Interviewer: The target is an anti-sigma factor antagonist from Chloroflexota: MIEVNVAQQGQVAVITVVGRVDSNTASEFDASLTGVIDKGTTQIVVDLSAVNYMSSAGLRVLVSALQKVQRVSGDVRLVQPTERVQEIIEMSGMDTIFQIFSTQVAATNSYTN

The starting nanobody, numbered sequentially along its chain, is: QVQLVESGGGLVQAGGSLRLSCAASGFTFGILTMAWYRQAPGKEREWVAAIKPKGDWIRYADSVKGRFTISRDNAKNTVYLQMNSLKPEDTAVYYCNVWVLYPEYGLGEYWGQGTQVTVSA

Modelled complex:
């Protein structure tokens, strides 16, 4: 069970995810990110503050989105991962490729500098 | 091709010790985080320990803290798990794990074939 909300703030898409990102929900998460990217948005913020579980499948979705937009000088920036989500990001070593922020405002403003 | 080959498992009595090794090849070992997982029969695979490239960041599952020590030798492309004070509950197949990000091929997650650890009462 997952809820994904997409809000466009100028050239930045803010994607808020609620629930568990596991093998059953990862495809829905992927479709949401892919949909934003396919419409031409390359500056993405993913708010993870309401995600209390993320499997390997969820992490692959995030990394895949990052790789897609980086080819065109975009990025995927993360907001407030929960303790559990932070652990998989760190255990995989993927904390070295994502910028992580404590608030949506900080993440969206990071694109304007 | 990425290869991870675990070794060092076996049968040991409770309270005993084993040292597991994972020999890695096919990627740049010294820049990647390495992890150990385990899977008991009929259970989901669970994380055990992880170590970042420089060895300055190490984490353990609560169930093994104080008993297990992860280490790495970047010159030998090998990660280790020293397991002390073993309990029957530690009985599992132990797997080495790495994530490798290729600019051209994307994110890969790789596992070894595993090594069996059996702890008898």
């Amino acid at each position: 069970m997952i809820e994904v909300n997409v809000a466009q703030q100028g050239q930045v898409a803010v994607i808020t995810v609620v629930g568990r990102v596991d093998s059953n929900t990862a495809s829905e998460f992927d479709a949401s990110l892919t949909g934003v990217i396919d419409k031409g948005t390359t500056q993405i913020v993913v708010d993870l503050s309401a995600v209390n579980y993320m499997s390997s499948a969820g992490l692959r979705v995030l990394v895949s989105a990052l790789q897609k937009v980086q080819r065109v000088s975009g990025d995927v920036r993360l907001v407030q991962p929960t303790e559990r989500v932070q652990e998989i990001i760190e255990m995989s070593g993927m904390d070295t490729i994502f910028q992580i922020f404590s608030t949506q405002v900080a993440a969206t403003n990071s694109y304007t500098n | 091709q990425v290869q991870l080959v675990e070794s060092g498992g076996g049968l040991v009595q409770a309270g005993g010790s084993l040292r597991l090794s994972c020999a890695a090849s096919g990627f740049t070992f010294g820049i990647l985080t390495m992890a150990w997982y385990r899977q008991a029969p009929g259970k989901e695979r669970e994380w055990v320990a992880a170590i970042k490239p420089k060895g300055d960041w190490i984490r353990y599952a609560d169930s093994v803290k104080g008993r297990f020590t992860i280490s790495r030798d970047n010159a030998k492309n090998t990660v280790y798990l020293q397991m002390n004070s073993l309990k029957p509950e530690d009985t599992a197949v132990y797997y080495c794990n790495v994530w490798v990000l290729y600019p051209e091929y994307g994110l890969g997650e790789y596992w070894g074939q595993g090594t069996q650890v059996t702890v008898s009462a």

Designer: All structures and binding effects here are computed predictions, not experimental findings.

Interviewer: Is the candidate W99D/Y102N/L107F favourable or unfavourable for binding?

Designer: Strongly unfavourable, in the prediction. In the binder's CDR3 loop, W99 rests on target S56, L59 and S92, Y102 forms a backbone hydrogen bond to target Q67, and L107 lies against target R60, V63 and M94. The candidate has no reliable bound structure. Burying a charge at 99 could be costly, but the three effects can't be separated.

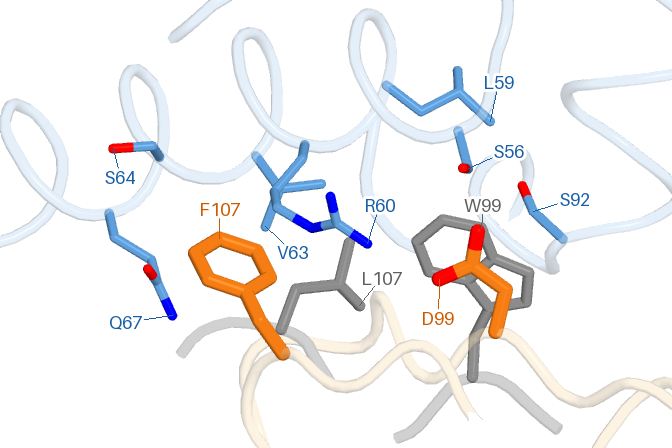
W99D and L107F near target S56, L59, R60, V63 and S92, with old side chains gray, new ones orange and target residues blue. Throughout, dashed lines are the polar contacts of just the one model drawn; the text goes by what most predictions agree on, which may be fewer bonds.

Interviewer: Summarise the binding consequence of A50Y/L101G/E109D.

Designer: Greatly reduced predicted binding, so the starting design remains the parent sequence. A50 in CDR2 touches target M91, while in CDR3 L101 meets target I97 and E109 forms a salt bridge with target R60. With one side chain enlarged, one removed and one shortened, the model can't place the binder reliably. Any of them could be responsible.

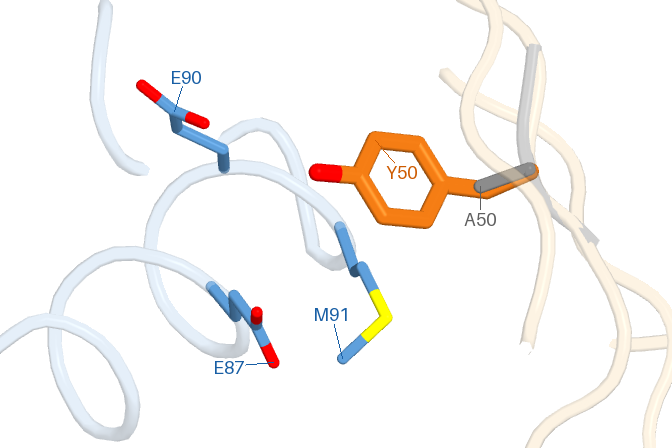
A50Y overlaid on the parent pose, beside target E87, E90 and M91.

Interviewer: Does W99F weaken the interaction?

Designer: No, it is predicted to tighten, and the mutation is carried forward. Phenylalanine keeps the contacts with target S56 and S92 but gives up L59. The smaller aromatic ring may fit more comfortably, though the contacts alone don't explain the gain.

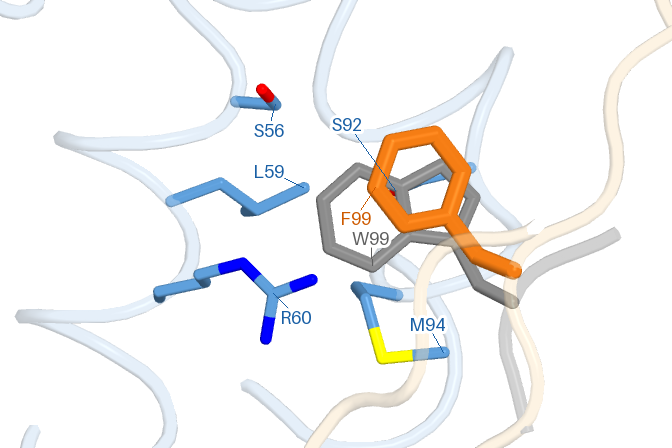
W99F among target S56, L59, R60, S92 and M94.

Interviewer: With V100A, would the binder hold on more firmly?

Designer: No, far less firmly, according to the model. Neither valine nor alanine at this CDR3 position makes steady contact with the target. An effect on the loop's shape is possible, but the interface offers no explanation.

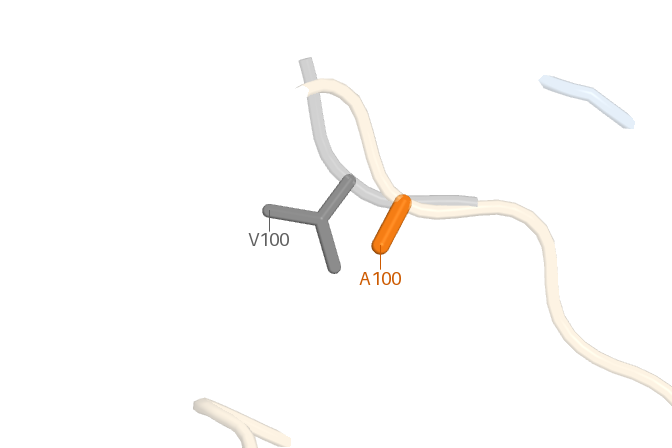
V100A, with no target residue close enough to draw.

Interviewer: What consequence does K52Y have?

Designer: Predicted binding becomes much weaker. K52 in CDR2 forms a salt bridge with target D95, and with tyrosine no convincing complex emerges. A bulky, neutral ring can't supply the positive charge that the aspartate probably favours.

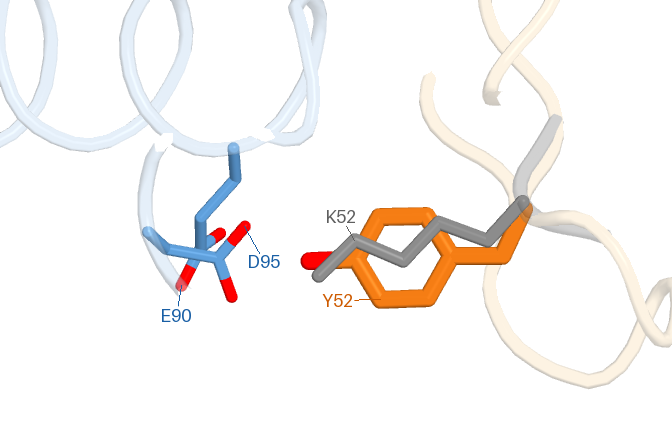
K52Y overlaid on the parent pose, beside target E90 and D95.

Interviewer: Would F29D make the binder better?

Designer: Probably, yes: predicted binding improves, and it joins W99F in the parent sequence. Neither residue at this CDR1 position touches the target steadily, but the neighbours shift. Binder L32 now meets target G93, and binder T33 gains contact with target S92 and a hydrogen bond to the backbone of M91. Binder A50 loses M91, and E109 loses its salt bridge to R60. The benefit seems indirect, perhaps from CDR1 settling differently.

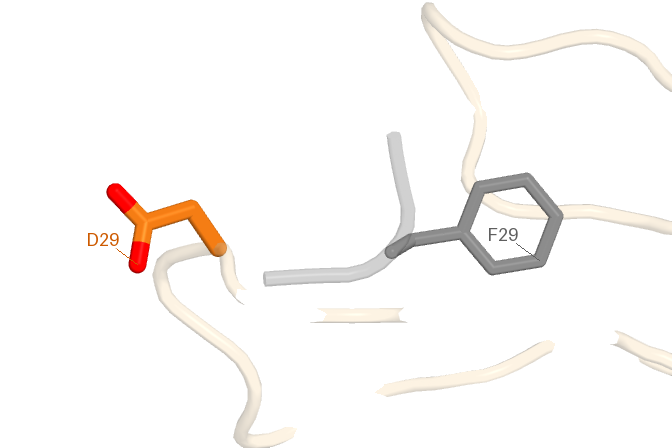
F29D, with the old binder overlaid on the new pose and no target residue close enough to draw.

Interviewer: Is F99N favourable or unfavourable?

Designer: Unfavourable, as modelled. In the current parent sequence, F99 lies against target L59 and S92. Asparagine keeps only S92, although binder W47 picks up target E87. A small polar group probably covers this partly hydrophobic patch less well than a ring does.

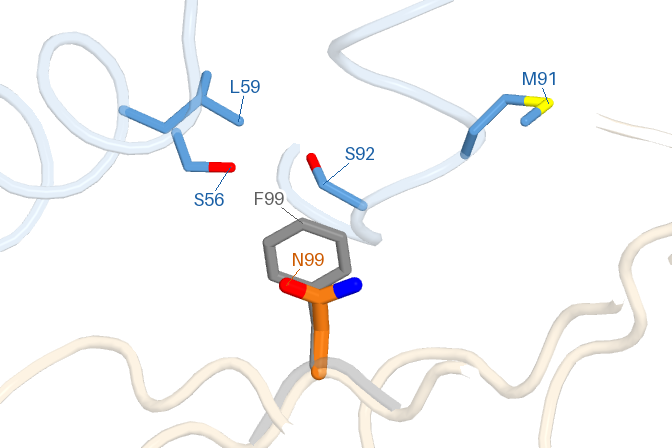
F99N near target S56, L59, M91 and S92.

Interviewer: Summarise what T33S/F99W/Y102L does to binding.

Designer: Predicted binding is essentially unaltered, so the parent sequence stays. Serine at 33 keeps the hydrogen bond to target M91's backbone but loses threonine's packing against M91 and S92. Tryptophan at 99 adds target S56, while leucine at 102 loses the bond to Q67 and only grazes it. Elsewhere, binder A50 regains M91, G106 loses a backbone bond to Q67, and E109 loses its hydrogen bond to S56. Gains and losses may cancel.

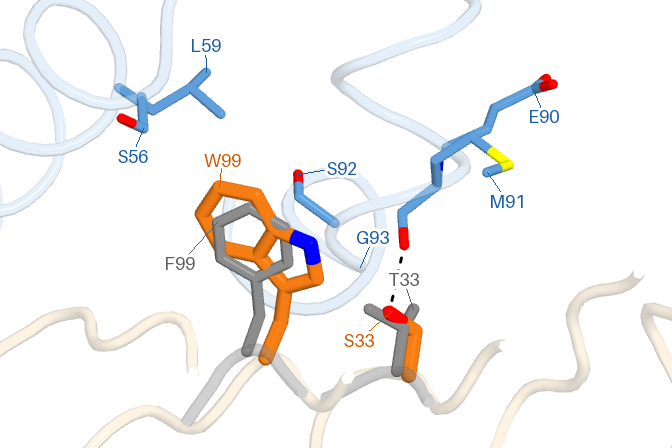
T33S and F99W near target S56, L59, M91 and S92.

Interviewer: Does E109H weaken the interaction?

Designer: Yes, severely, in the prediction. The parent's glutamate hydrogen-bonds to target S56, whereas histidine leaves the binder without a dependable placement. Its ring is shorter and lacks the negative charge, and either difference could matter.

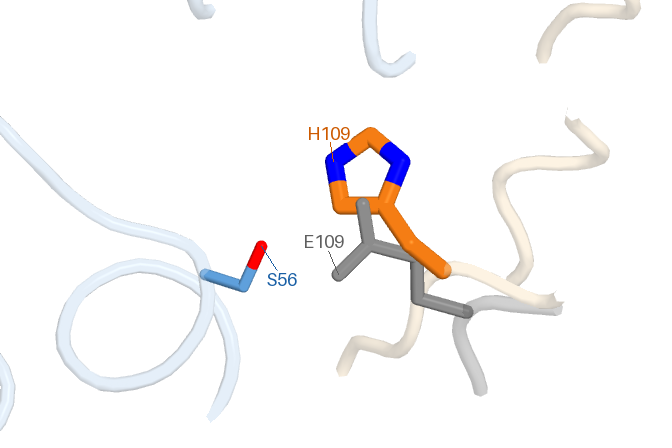
E109H overlaid on the parent pose, beside target S56.

Interviewer: Would L107E give a firmer hold?

Designer: No, a far looser one is expected. Binder L107 nestles among target L59, V63, M94 and R60, and glutamate yields no trustworthy complex. The arginine might look like a partner for an acid, but the rest of this pocket is hydrophobic, and burying a charge there is probably expensive.

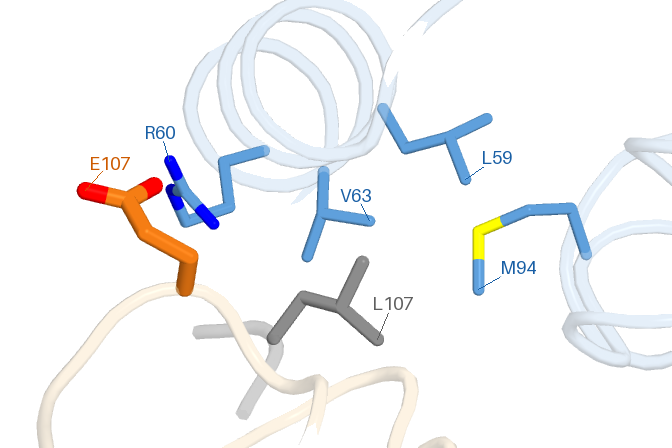
L107E overlaid on the parent pose, among target L59, R60, V63 and M94.

Interviewer: What does L107Q do to binding?

Designer: It becomes much weaker in the model, again with no settled bound structure to replace leucine's packing. Glutamine is uncharged, so charge can't be the whole problem. The pocket appears to disfavour polar groups more generally.

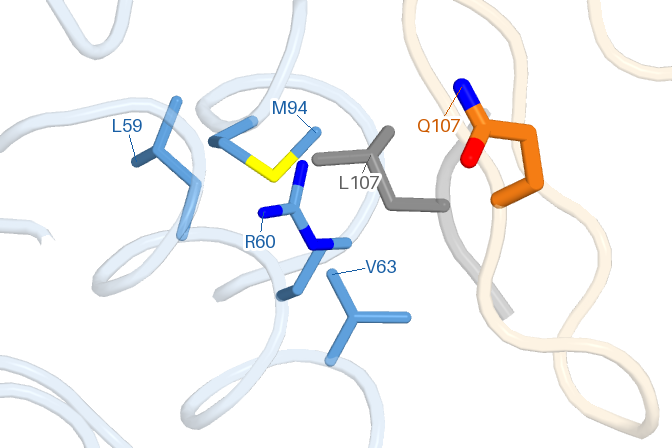
L107Q overlaid on the parent pose, among target L59, R60, V63 and M94.

Interviewer: Would E109Q improve the binder?

Designer: Probably not; its predicted binding is worse, though less so than with histidine. Glutamine keeps the hydrogen bond to target S56, and binder K52 gains contact with target T96. Since the shape and bond survive, I infer that the negative charge helps, perhaps through longer-range attraction to target R60.

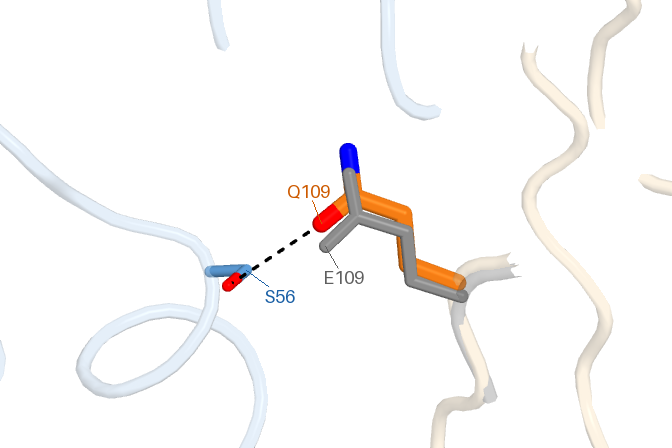
E109Q beside target S56.

Interviewer: How about L107W: favourable or unfavourable?

Designer: The prediction is strongly unfavourable. Leucine's fit against target L59, R60, V63 and M94 gives way to an uncertain complex. Tryptophan is hydrophobic but much larger, which suggests the pocket limits size as well as polarity.

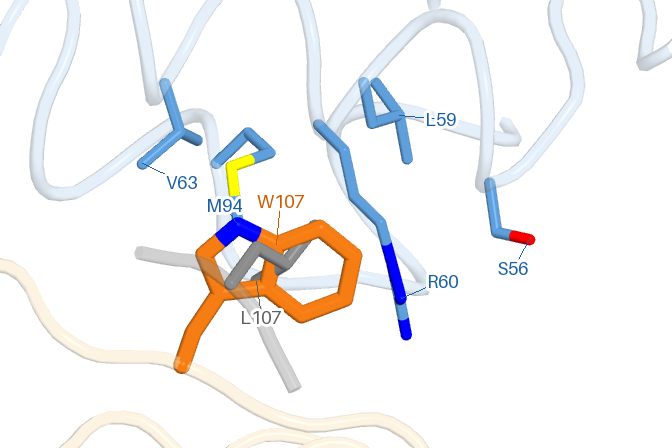
L107W near target S56, L59, R60, V63 and M94.

Interviewer: Summarise the consequence of P53I/V100A/L101I.

Designer: Enhanced predicted binding, and all three enter the parent sequence. Position 53 in CDR2 and position 100 in CDR3 make no steady target contact before or after. Residue 101 moves from target I97 to V63, another hydrophobic partner for the branched isoleucine, and binder E109 adds packing against S56. No single mutation can take the credit. V100A alone was predicted to be very harmful in an earlier parent, so its effect seems to depend on the surrounding sequence.

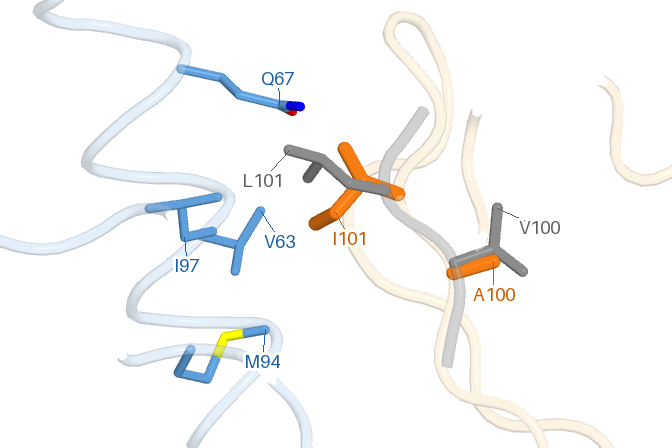
V100A and L101I, with target V63, Q67, M94 and I97.

Interviewer: Does L107V weaken the interaction?

Designer: Yes, the model weakens it greatly. Valine still touches target R60 and V63 but no longer reaches L59 or M94. It is nonpolar like leucine, but one carbon smaller, and probably leaves the pocket underfilled.

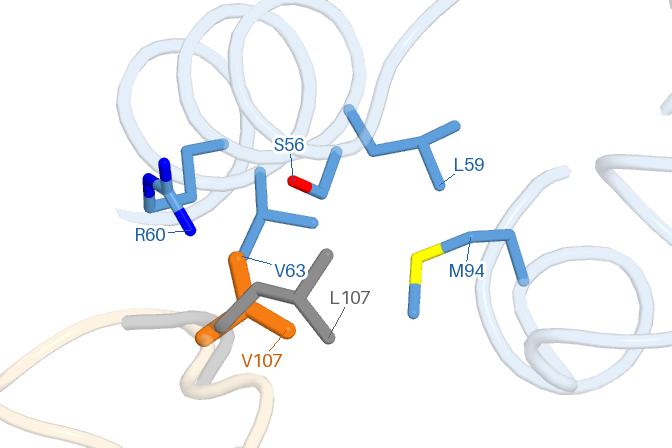
L107V near target S56, L59, R60, V63 and M94.

Interviewer: With Y102E, would the binder grip more firmly?

Designer: No, less firmly, by prediction. The backbone hydrogen bond to target Q67 disappears and glutamate only brushes that residue, although binder A50 regains target M91 and I101 gains I97. Tyrosine may help position the loop for that bond. Leucine also lost it, in a candidate that came out level, so the bond may be only part of the explanation.

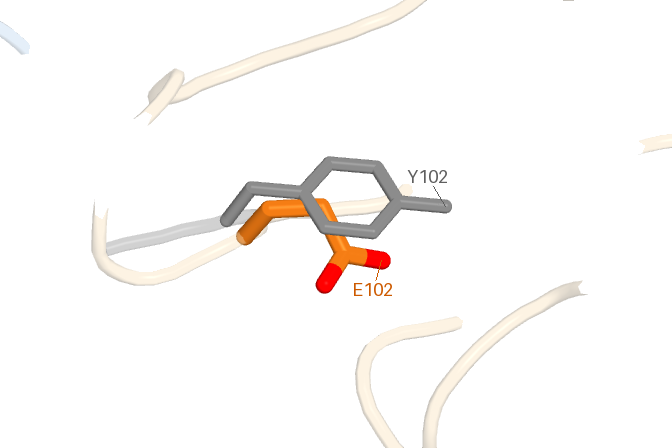
Y102E, with no target residue close enough to draw.

Interviewer: What consequence does A50F have?

Designer: Modelled binding becomes weaker. Alanine hardly reaches target M91, and phenylalanine does pack against it. But binder T33 loses its packing on M91, and binder W57 loses both E90 and M91. The ring seems to win its contact by crowding out its neighbours.

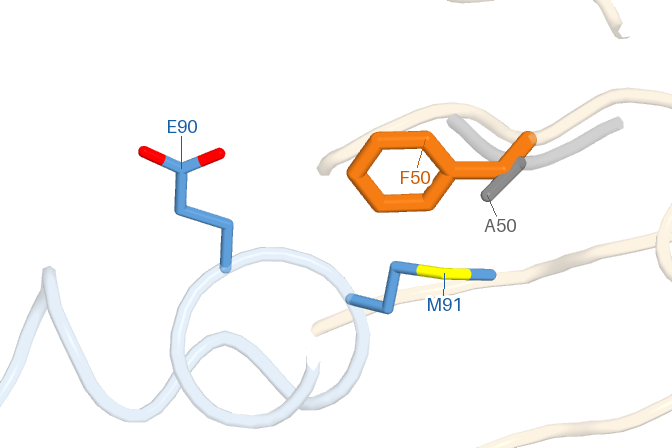
A50F beside target E90 and M91.

Interviewer: Would K52N/I101W/G106R make a better binder?

Designer: Probably not; it looks far worse in the prediction, with no credible bound arrangement. In the parent sequence, K52 pairs with target D95 and touches T96, I101 rests on target V63, and G106 in CDR3 skims V63 and Q67. Losing the charge at 52 or adding bulk to CDR3 could each be to blame.

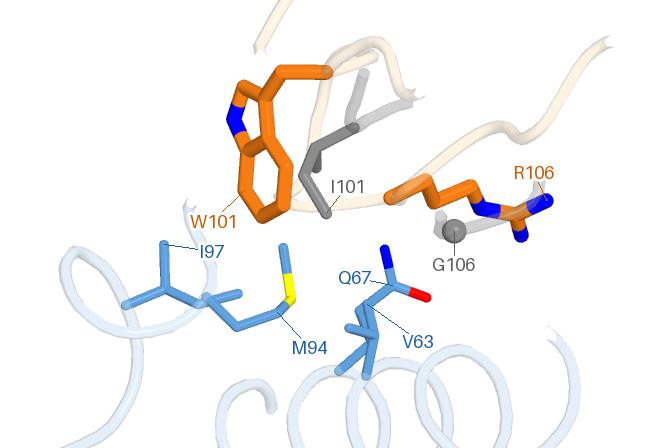
I101W and G106R near target V63, Q67, M94 and I97.

Interviewer: Is K52R favourable or unfavourable for binding?

Designer: Unfavourable, the model says. Arginine keeps the salt bridge to target D95 and the contact with T96, and adds a hydrogen bond to the backbone of E90. Binder F99 also gains target S56. These contacts don't account for the decline, and they show that extra interactions needn't mean better predicted binding.

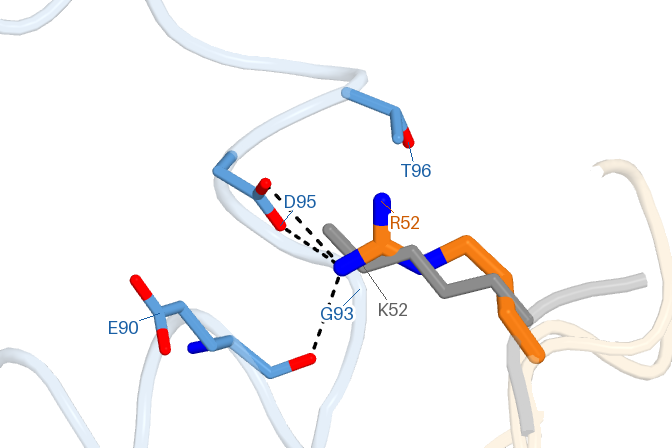
K52R near target E90, G93, D95 and T96.

Interviewer: Which design is best overall?

Designer: The one carrying F29D/P53I/W99F/V100A/L101I, which has a confidently modelled interface and is predicted to bind far better than the start: QVQLVESGGGLVQAGGSLRLSCAASGFTDGILTMAWYRQAPGKEREWVAAIKIKGDWIRYADSVKGRFTISRDNAKNTVYLQMNSLKPEDTAVYYCNVFAIYPEYGLGEYWGQGTQVTVSA

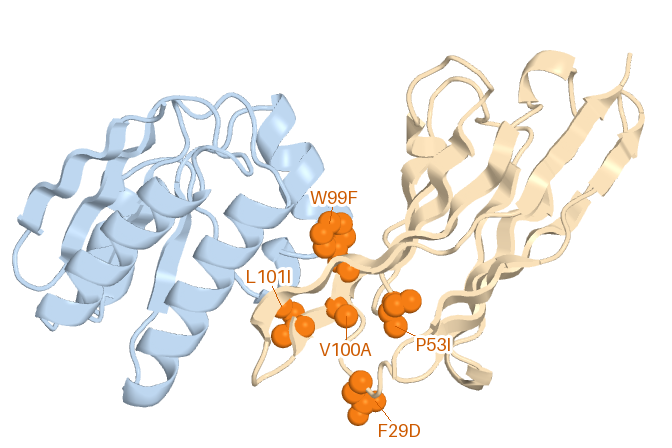
The final complex, with the target pale blue, the binder pale orange and the side chains that differ from the start as orange spheres.

Interviewer: What does this target want from a binder?

Designer: The predictions favour a close fit to a largely helical surface. The clearest preference is for leucine at binder 107, in the pocket of target L59, R60, V63 and M94. Polar, larger and smaller replacements all fare much worse. Position 99 favours an aromatic ring against target S92, with phenylalanine ahead of tryptophan when compared alone, and isoleucine at 101 sits on target V63.

Around target E90 to G93, binder L32, T33, W47 and W57 supply the packing, with T33 bonding to M91's backbone and a small residue at 50 leaving them room. The favoured polar contacts are lysine at 52 with target D95, glutamate at 109 with S56, and the backbone of tyrosine 102 with Q67.

The predictions argue against bulk at 50, a small polar residue at 99, an acid at 102 and removing the charge at 52 or 109. Even arginine falls short of lysine at 52. Binder positions without steady target contact, such as 29 and 100, also matter, and need judging in the sequence that will carry them.